# Reading the interface of a nanobody designed against arsenate reductase

The starting design is a nanobody (VHH) modelled against a largely helical face of arsenate reductase from a Porticoccaceae bacterium.

Target sequence: MDYIYGIKTCDKVKKAVSWLQNNGVEYQYVDLRSKTFDNSKVDDWLRQVGSEQLLNKKSRTWRNLDESITSNIQDSHILSLLVEYPTLIKRPILESSDKLIIDFDEEKYLTFYTKKR

Starting nanobody: QVQLVESGGGLVQAGGTLKLSCAASGSTSSIFVMAWYRQAPGKQRELVASIFSDGYTFYADSVKGRFTISKDNAENTLYLRMNSLKPEDTAVYYCKAITMEGDDSDPYWGQGTQVTVSS

Predicted starting complex, target first:
């Protein structure tokens, strides 16, 4: 069972879901703002890929922060921010077994599922 | 919409203490971070200290150990306690708030309060 995490109004999340459907991939959608979302996943992702890959630095929220804050912020506080404010998480996140793909890229998805088979 | 009003500035001798206040009003429940900035004549505005909604604080190196940022959530008031003031701390001090509601985020600034440290 593969999982795709995101926020349902996000265009890239919609494109990723459409790609999975069109390619016959069995998946479950998980909304990052859902009360049933297991926030320990964010800690796992942060440890696996690091804050550089996980933070949505193009968000208005991140751009509003002073560079002296963002360049000196500790990983433990980044985790707290991502849990409290899921829109700071890059999306979609595709999770298959122990593998993660951050952001939607059609070529990355194709390559991944070609190798998986 | 958030409005910010600073107070507590003034003239103080080197080594002295001041406490700045910033009263926030309006849609204060959406405030994600509050901060103090300062701008000395001829210099760029610089971050002094910040406090996030979860209580995490950050201080510029130039003020660590001398300044303390705090927030009274019941009063929606941000504070900056400034100890061991130096002439180099002379500046207009500004309060800033950043809101977050879903994907929306906006900065809001106060009008500033003058701090003057005499030798």
């Amino acid at each position: 069972m593969d999982y795709i995490y995101g926020i349902k109004t996000c265009d890239k999340v919609k494109k990723a879901v459409s790609w999975l459907q069109n390619n016959g991939v069995e998946y479950q959608y998980v909304d990052l703002r859902s009360k049933t979302f297991d926030n320990s996943k964010v800690d796992d992702w942060l440890r696996q890929v690091g804050s550089e890959q996980l933070l949505n630095k193009k968000s208005r929220t991140w751009r509003n922060l002073d560079e002296s804050i963002t360049s000196n912020i500790q990983d433990s506080h980044i985790l707290s921010l991502l849990v409290e404010y899921p829109t700071l998480i890059k999306r979609p996140i595709l999770e298959s077994s122990d593998k993660l793909i951050i952001d939607f890229d059609e070529e990355k998805y194709l390559t991944f599922y070609t190798k998986k088979r | 919409q958030v409005q910010l009003v600073e107070s507590g500035g003034g003239l103080v001798q080197a080594g002295g203490t001041l406490k700045l206040s910033c009263a926030a009003s309006g849609s204060t429940s959406s405030i994600f971070v509050m901060a103090w900035y300062r701008q000395a004549p001829g210099k760029q505005r610089e971050l002094v200290a910040s406090i996030f909604s979860d209580g995490y604080t950050f201080y510029a190196d130039s003020v660590k150990g001398r300044f303390t940022i705090s927030k009274d959530n019941a009063e929606n008031t941000l504070y900056l306690r400034m100890n061991s003031l130096k002439p180099e701390d002379t500046a207009v001090y500004y309060c800033k708030a950043i809101t977050m509601e879903g994907d929306d985020s906006d900065p809001y600034w106060g009008q500033g309060t003058q701090v003057t440290v005499s030798s």

Every structure and every verdict on binding here comes from prediction, not measurement. Residues are numbered sequentially along each chain, not by an antibody scheme.

The binder's Phe32 (CDR1) and Phe52 (CDR2) cover a hydrophobic patch around target Leu65 and Leu81. CDR3 lies along target Arg60, Thr61 and Asn64, while framework Tyr37 hydrogen-bonds to target Asp66. Each step makes one or two swaps in the template, meaning the best design so far.

## Step 1: Phe32Ser/Ser105His

Q: What happens when CDR1 loses a ring and CDR3 gains one?

A: The pair is predicted to be harmful. In the template, Phe32 rests against target Thr61, Leu65, Leu81 and Tyr85, and Ser105 hydrogen-bonds to target Arg60 and Asn64. Serine probably cannot replace the ring's hydrophobic surface, but the variant has no reliable pose, and either swap could be responsible.

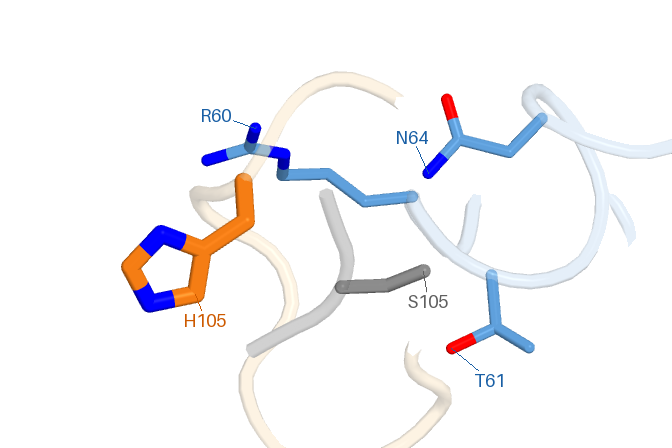
Ser105His, with the variant laid onto the template's pose, shows the old side chain in gray, the new in orange, and target Arg60, Thr61 and Asn64 in blue. The close-ups each come from a single predicted structure, whose polar contacts are dashed; the discussion ignores those that don't recur across predictions.

## Step 2: Asp103Thr

Q: How does removing this CDR3 charge affect the design?

A: It is predicted to be harmless but brings no gain, so the template stays. Asp103's salt bridge to target Arg91 disappears, as does Ser105's backbone bond to target Arg60, and threonine only brushes target Thr87. That salt bridge appears dispensable.

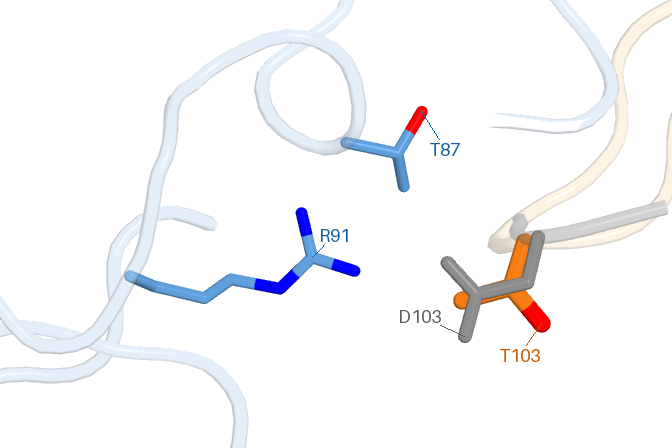
Asp103Thr is shown with target Thr87 and Arg91.

## Step 3: Phe52Tyr/Gly102Asn

Q: What follows from adding a hydroxyl in CDR2 and an amide in CDR3?

A: The variant scores far below the template. Phe52 sits among target Leu65, Ile69, His77 and Leu81, where a hydroxyl may be costly to bury. Gly102's backbone bond to target Thr87 could also suffer. The new contacts cannot be placed reliably.

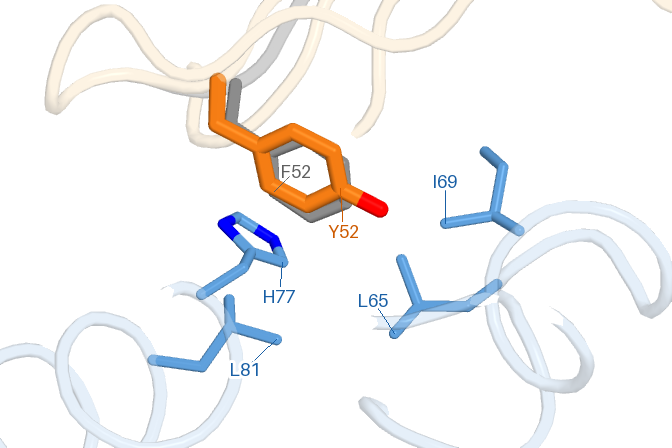
Phe52Tyr is shown with target Leu65, Ile69, His77 and Leu81.

## Step 4: Gly102Gln/Pro107His

Q: How does CDR3 fare with a glycine and a proline both replaced?

A: The design is predicted to bind much more weakly. Gly102 bonds to target Thr87, and Pro107 leans on target Asn64. Glycine permits unusual backbone angles and proline restricts them, so the loop may change shape, though no trustworthy pose confirms this.

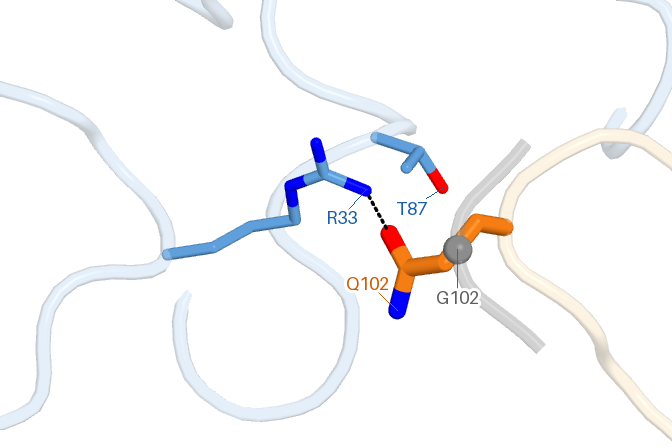
Gly102Gln appears beside target Arg33 and Thr87.

## Step 5: Ile98Thr/Met100Trp

Q: What if one CDR3 side chain becomes more polar and another bulkier?

A: Together they are predicted to be very harmful. Ile98 touches target Asn64 and Leu65, and Met100 touches target Thr61 and Tyr85. Lost hydrophobic contact or crowding by the indole could explain the drop, but the variant's placement is uncertain.

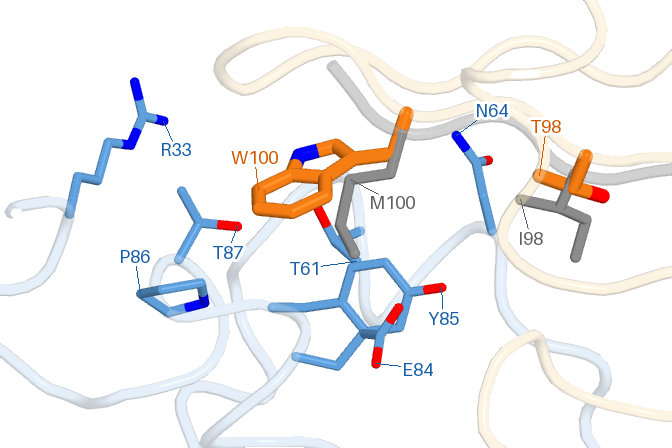
Ile98Thr/Met100Trp is drawn with target residues including Thr61, Asn64, Tyr85 and Thr87.

## Step 6: Asp54Gly/Ser105Met

Q: What comes of removing a CDR2 side chain while lengthening one in CDR3?

A: Predicted binding is far weaker. Glycine cannot reproduce Asp54's hydrogen bonds to target His77 and Ser80, and methionine lacks serine's hydroxyl for bonding to target Asn64. Either loss could matter, and the model settles on no clear pose.

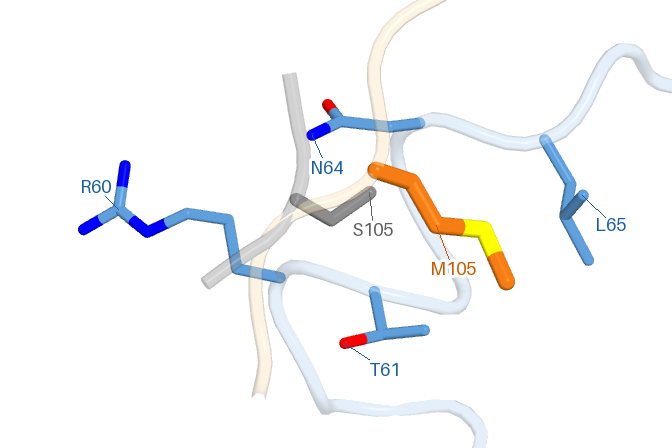
Ser105Met is shown with target Arg60, Thr61, Asn64 and Leu65.

## Step 7: Asp54Tyr/Ser105Ile

Q: How do an aromatic and a branched residue do at those same positions?

A: They score far below the template. Tyrosine removes the like-charge pairing of Asp54 with target Glu84, but both swaps replace small hydrogen-bonding residues with bulky ones. Without a dependable pose, crowding remains a guess.

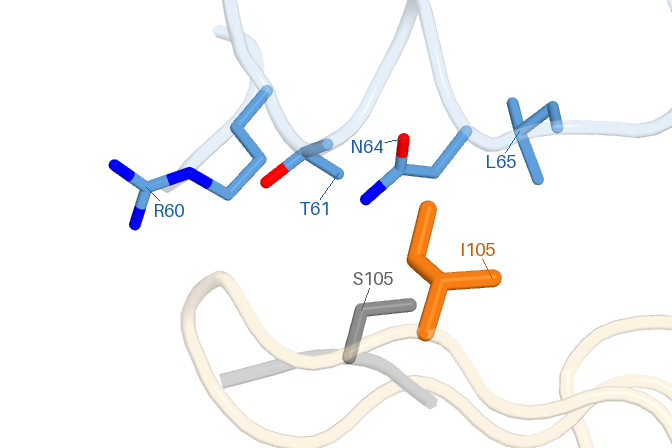
Ser105Ile is shown with target Arg60, Thr61, Asn64 and Leu65.

## Step 8: Phe52Leu/Asp54Glu

Q: What do two chemically conservative CDR2 swaps do?

A: They are predicted to be strongly harmful. Leucine offers less surface than Phe52 to target Leu65, Ile69 and Leu81, while glutamate may overreach Asp54's partners, target His77 and Ser80. The modelled complex is too uncertain to tell.

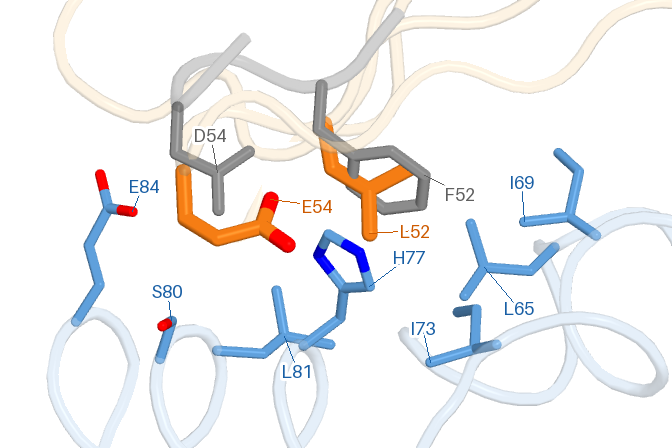
Phe52Leu/Asp54Glu appears with target residues including Leu65, Ile69, His77, Ser80 and Leu81.

## Step 9: Ser105Leu

Q: What happens when this CDR3 serine alone becomes leucine?

A: The variant is predicted to bind much more weakly. Ser105 nestles against target Arg60 and Thr61 and hydrogen-bonds to target Asn64, whereas leucine yields no credible pose. This isolated swap suggests that the site needs a small polar residue, consistent with the earlier pairs that changed it.

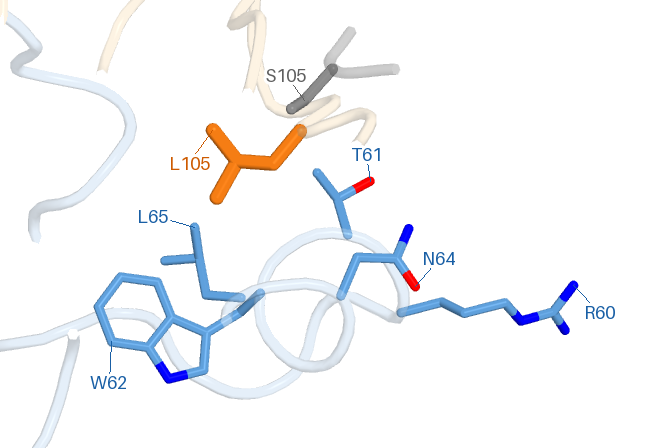
Ser105Leu is drawn with target Arg60, Thr61, Trp62, Asn64 and Leu65.

## Step 10: Gly102Arg/Ser105Val

Q: How does CDR3 respond to a positive charge and a small hydrophobic residue?

A: The result scores below the template. Valine lacks Ser105's hydroxyl, and arginine may disturb Gly102's bond to target Thr87 or repel target Arg33. No reliable pose distinguishes these explanations.

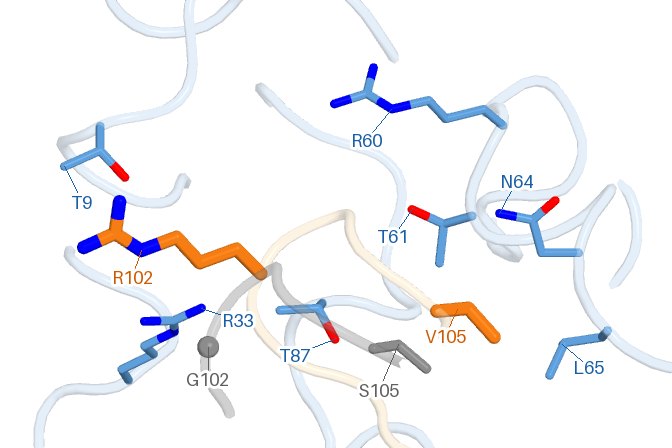
Gly102Arg/Ser105Val is shown with target residues including Arg33, Arg60, Asn64 and Thr87.

## Step 11: Val33Leu

Q: What does one extra carbon in CDR1 do?

A: It is predicted to be helpful, and Leu33 enters the template. Valine grazes target Leu65, while leucine lightly reaches target Ile69 as well. It may fill the edge of the hydrophobic patch better, although such faint contacts explain little.

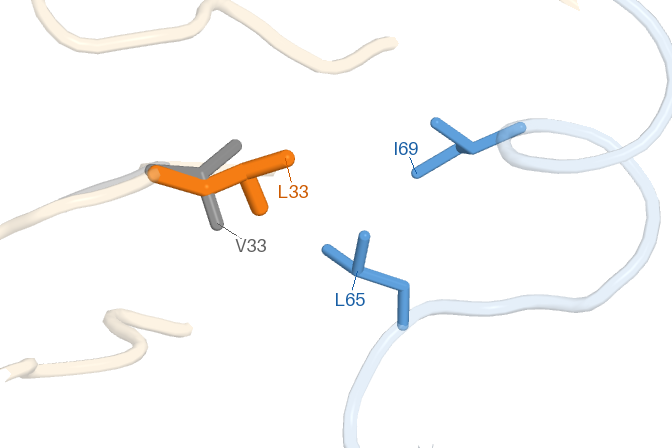
Val33Leu appears beside target Leu65 and Ile69.

## Step 12: Gly102Asp

Q: What if this CDR3 glycine becomes acidic?

A: The swap is predicted to be harmful and is dropped. Asp102 trades the backbone bond to target Thr87 for a salt bridge with target Arg33. Binder Pro107 gains packing on target Asn64, but Asp103 loses target Arg91, and Ser105 loses its backbone bond to target Arg60 and its packing on Thr61. The rearrangement seems to cost more than the bridge returns.

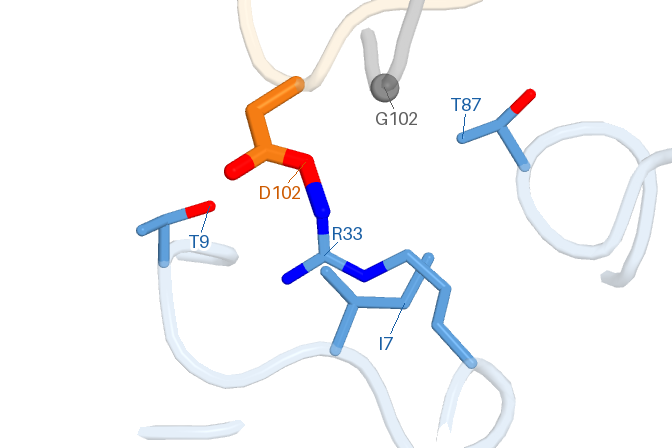
Gly102Asp is shown with target Ile7, Thr9, Arg33 and Thr87.

## Step 13: Met100Asp/Pro107Val

Q: How does the design fare when CDR3 gains an acid and gives up its proline?

A: It scores above the template and replaces it. Asp100 keeps methionine's contact with target Thr61 and Tyr85, loses Leu88, and hydrogen-bonds to Thr87. Val107 rests on target Asn64, which proline only skims in the Leu33 template.

Binder Asp104 gains a salt bridge to target Arg60, while Gly102 and Ser105 lose backbone hydrogen bonds. An acidic loop plausibly suits this arginine-bearing surface, but neither swap can be credited alone.

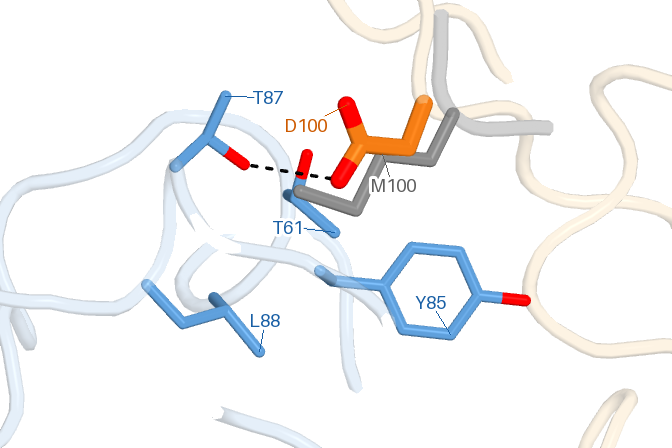
Met100Asp is drawn with target Thr61, Tyr85, Thr87 and Leu88.

## Step 14: Gly102Asp

Q: What does this swap do alongside binder Asp100 and Val107?

A: It scores about level with the template and is not kept. Glycine's faint contact with target Arg33 and Thr87 gives way to a salt bridge with Arg33, and binder Asp103 settles against target Ser59 and Thr87. The contrast with step 12 suggests that the surrounding loop sets this swap's cost.

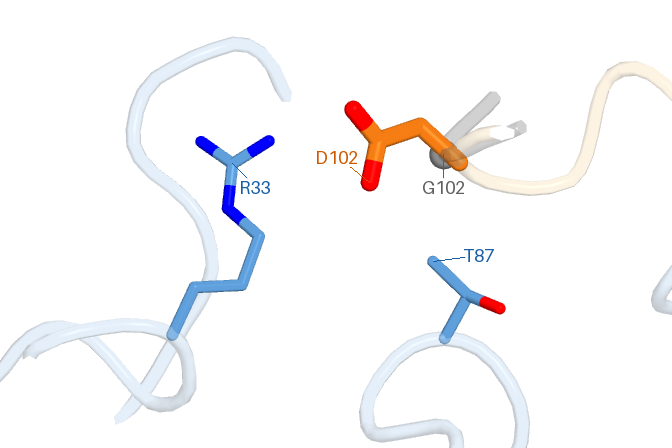
Gly102Asp appears beside target Arg33 and Thr87.

## Step 15: Tyr56Thr/Val107Tyr

Q: What happens when CDR2 loses a tyrosine and CDR3 gains one?

A: The variant is predicted to bind more weakly, so the template stands. Thr56 retains tyrosine's contact with target His77 and adds a hydrogen bond, while Tyr107 only grazes target Asn64, where valine fits closely. Poorer packing may outweigh the new bond, but the swaps are not tested separately.

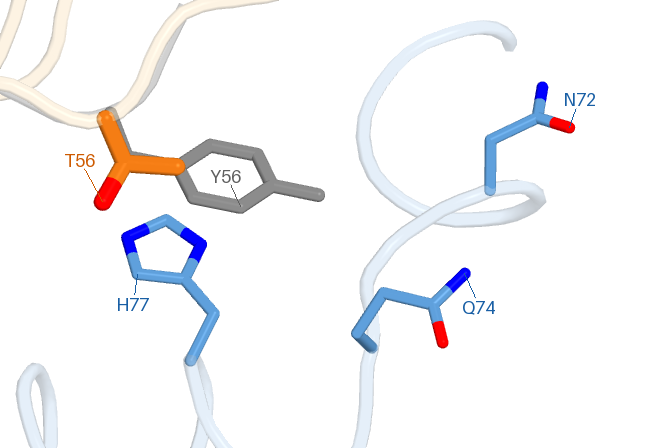
Tyr56Thr is shown with target Asn72, Gln74 and His77.

## Step 16: Ile31Met/Gly102Asp

Q: What comes of pairing the CDR3 aspartate with a flexible CDR1 side chain?

A: The design is predicted to bind more tightly, and both swaps are kept. Ile31 scarcely meets target Tyr85, whereas Met31 hydrogen-bonds to it through the backbone. Asp102 again bridges to target Arg33. Binder Asp103 gains bonds to the backbone of target Arg60 and Thr61, while Asp100 loses its bond to target Thr87.

Since Gly102Asp alone is neutral on this template, the gain seems to need Met31, by itself or in combination.

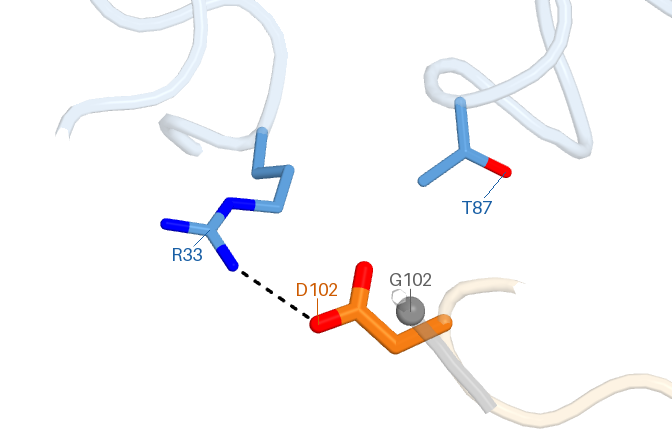
Gly102Asp is drawn with target Arg33 and Thr87.

## The final design: Ile31Met/Val33Leu/Met100Asp/Gly102Asp/Pro107Val

The best design comes from step 16. It scores far above the start and has a confidently predicted interface.

Final sequence: QVQLVESGGGLVQAGGTLKLSCAASGSTSSMFLMAWYRQAPGKQRELVASIFSDGYTFYADSVKGRFTISKDNAENTLYLRMNSLKPEDTAVYYCKAITDEDDDSDVYWGQGTQVTVSS

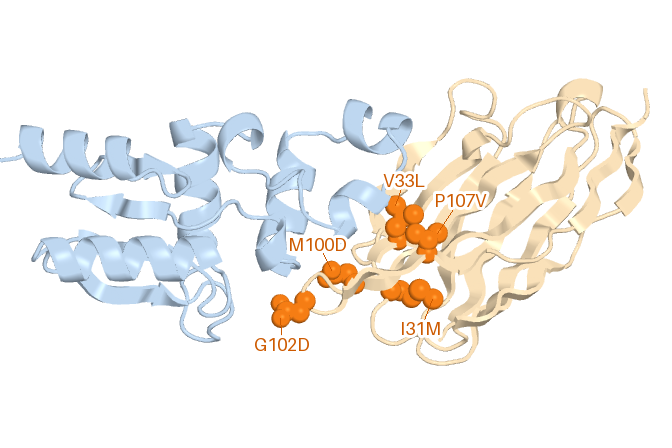
The whole final complex shows the target in pale blue and the binder in pale orange, with side chains that differ from the start as orange spheres.

## What this target wants from a binder

The predictions favor a hydrophobic center, with binder Phe32, Leu33, Phe52 and Ile98 gathered on target Leu65 and the rings reaching Leu81. Around it they favor short polar residues: binder Ser53 for target Glu84 and Tyr85, Asp54 for target His77 and Ser80, and Ser105 for target Asn64.

They also favor an acidic CDR3, with Asp100 and Asp103 at target Thr61, Asp106 at target Arg60, and Asp102 at target Arg33. Asp102 is part of a gain only when Met31, Asp100 and Val107 accompany it.

The clearest thing to avoid is a larger or hydrophobic residue at binder position 105. Replacing Phe32, Phe52, Asp54 or Ile98, or adding large aromatics at 100 or 107, also looks unfavorable, though that evidence comes only from paired swaps.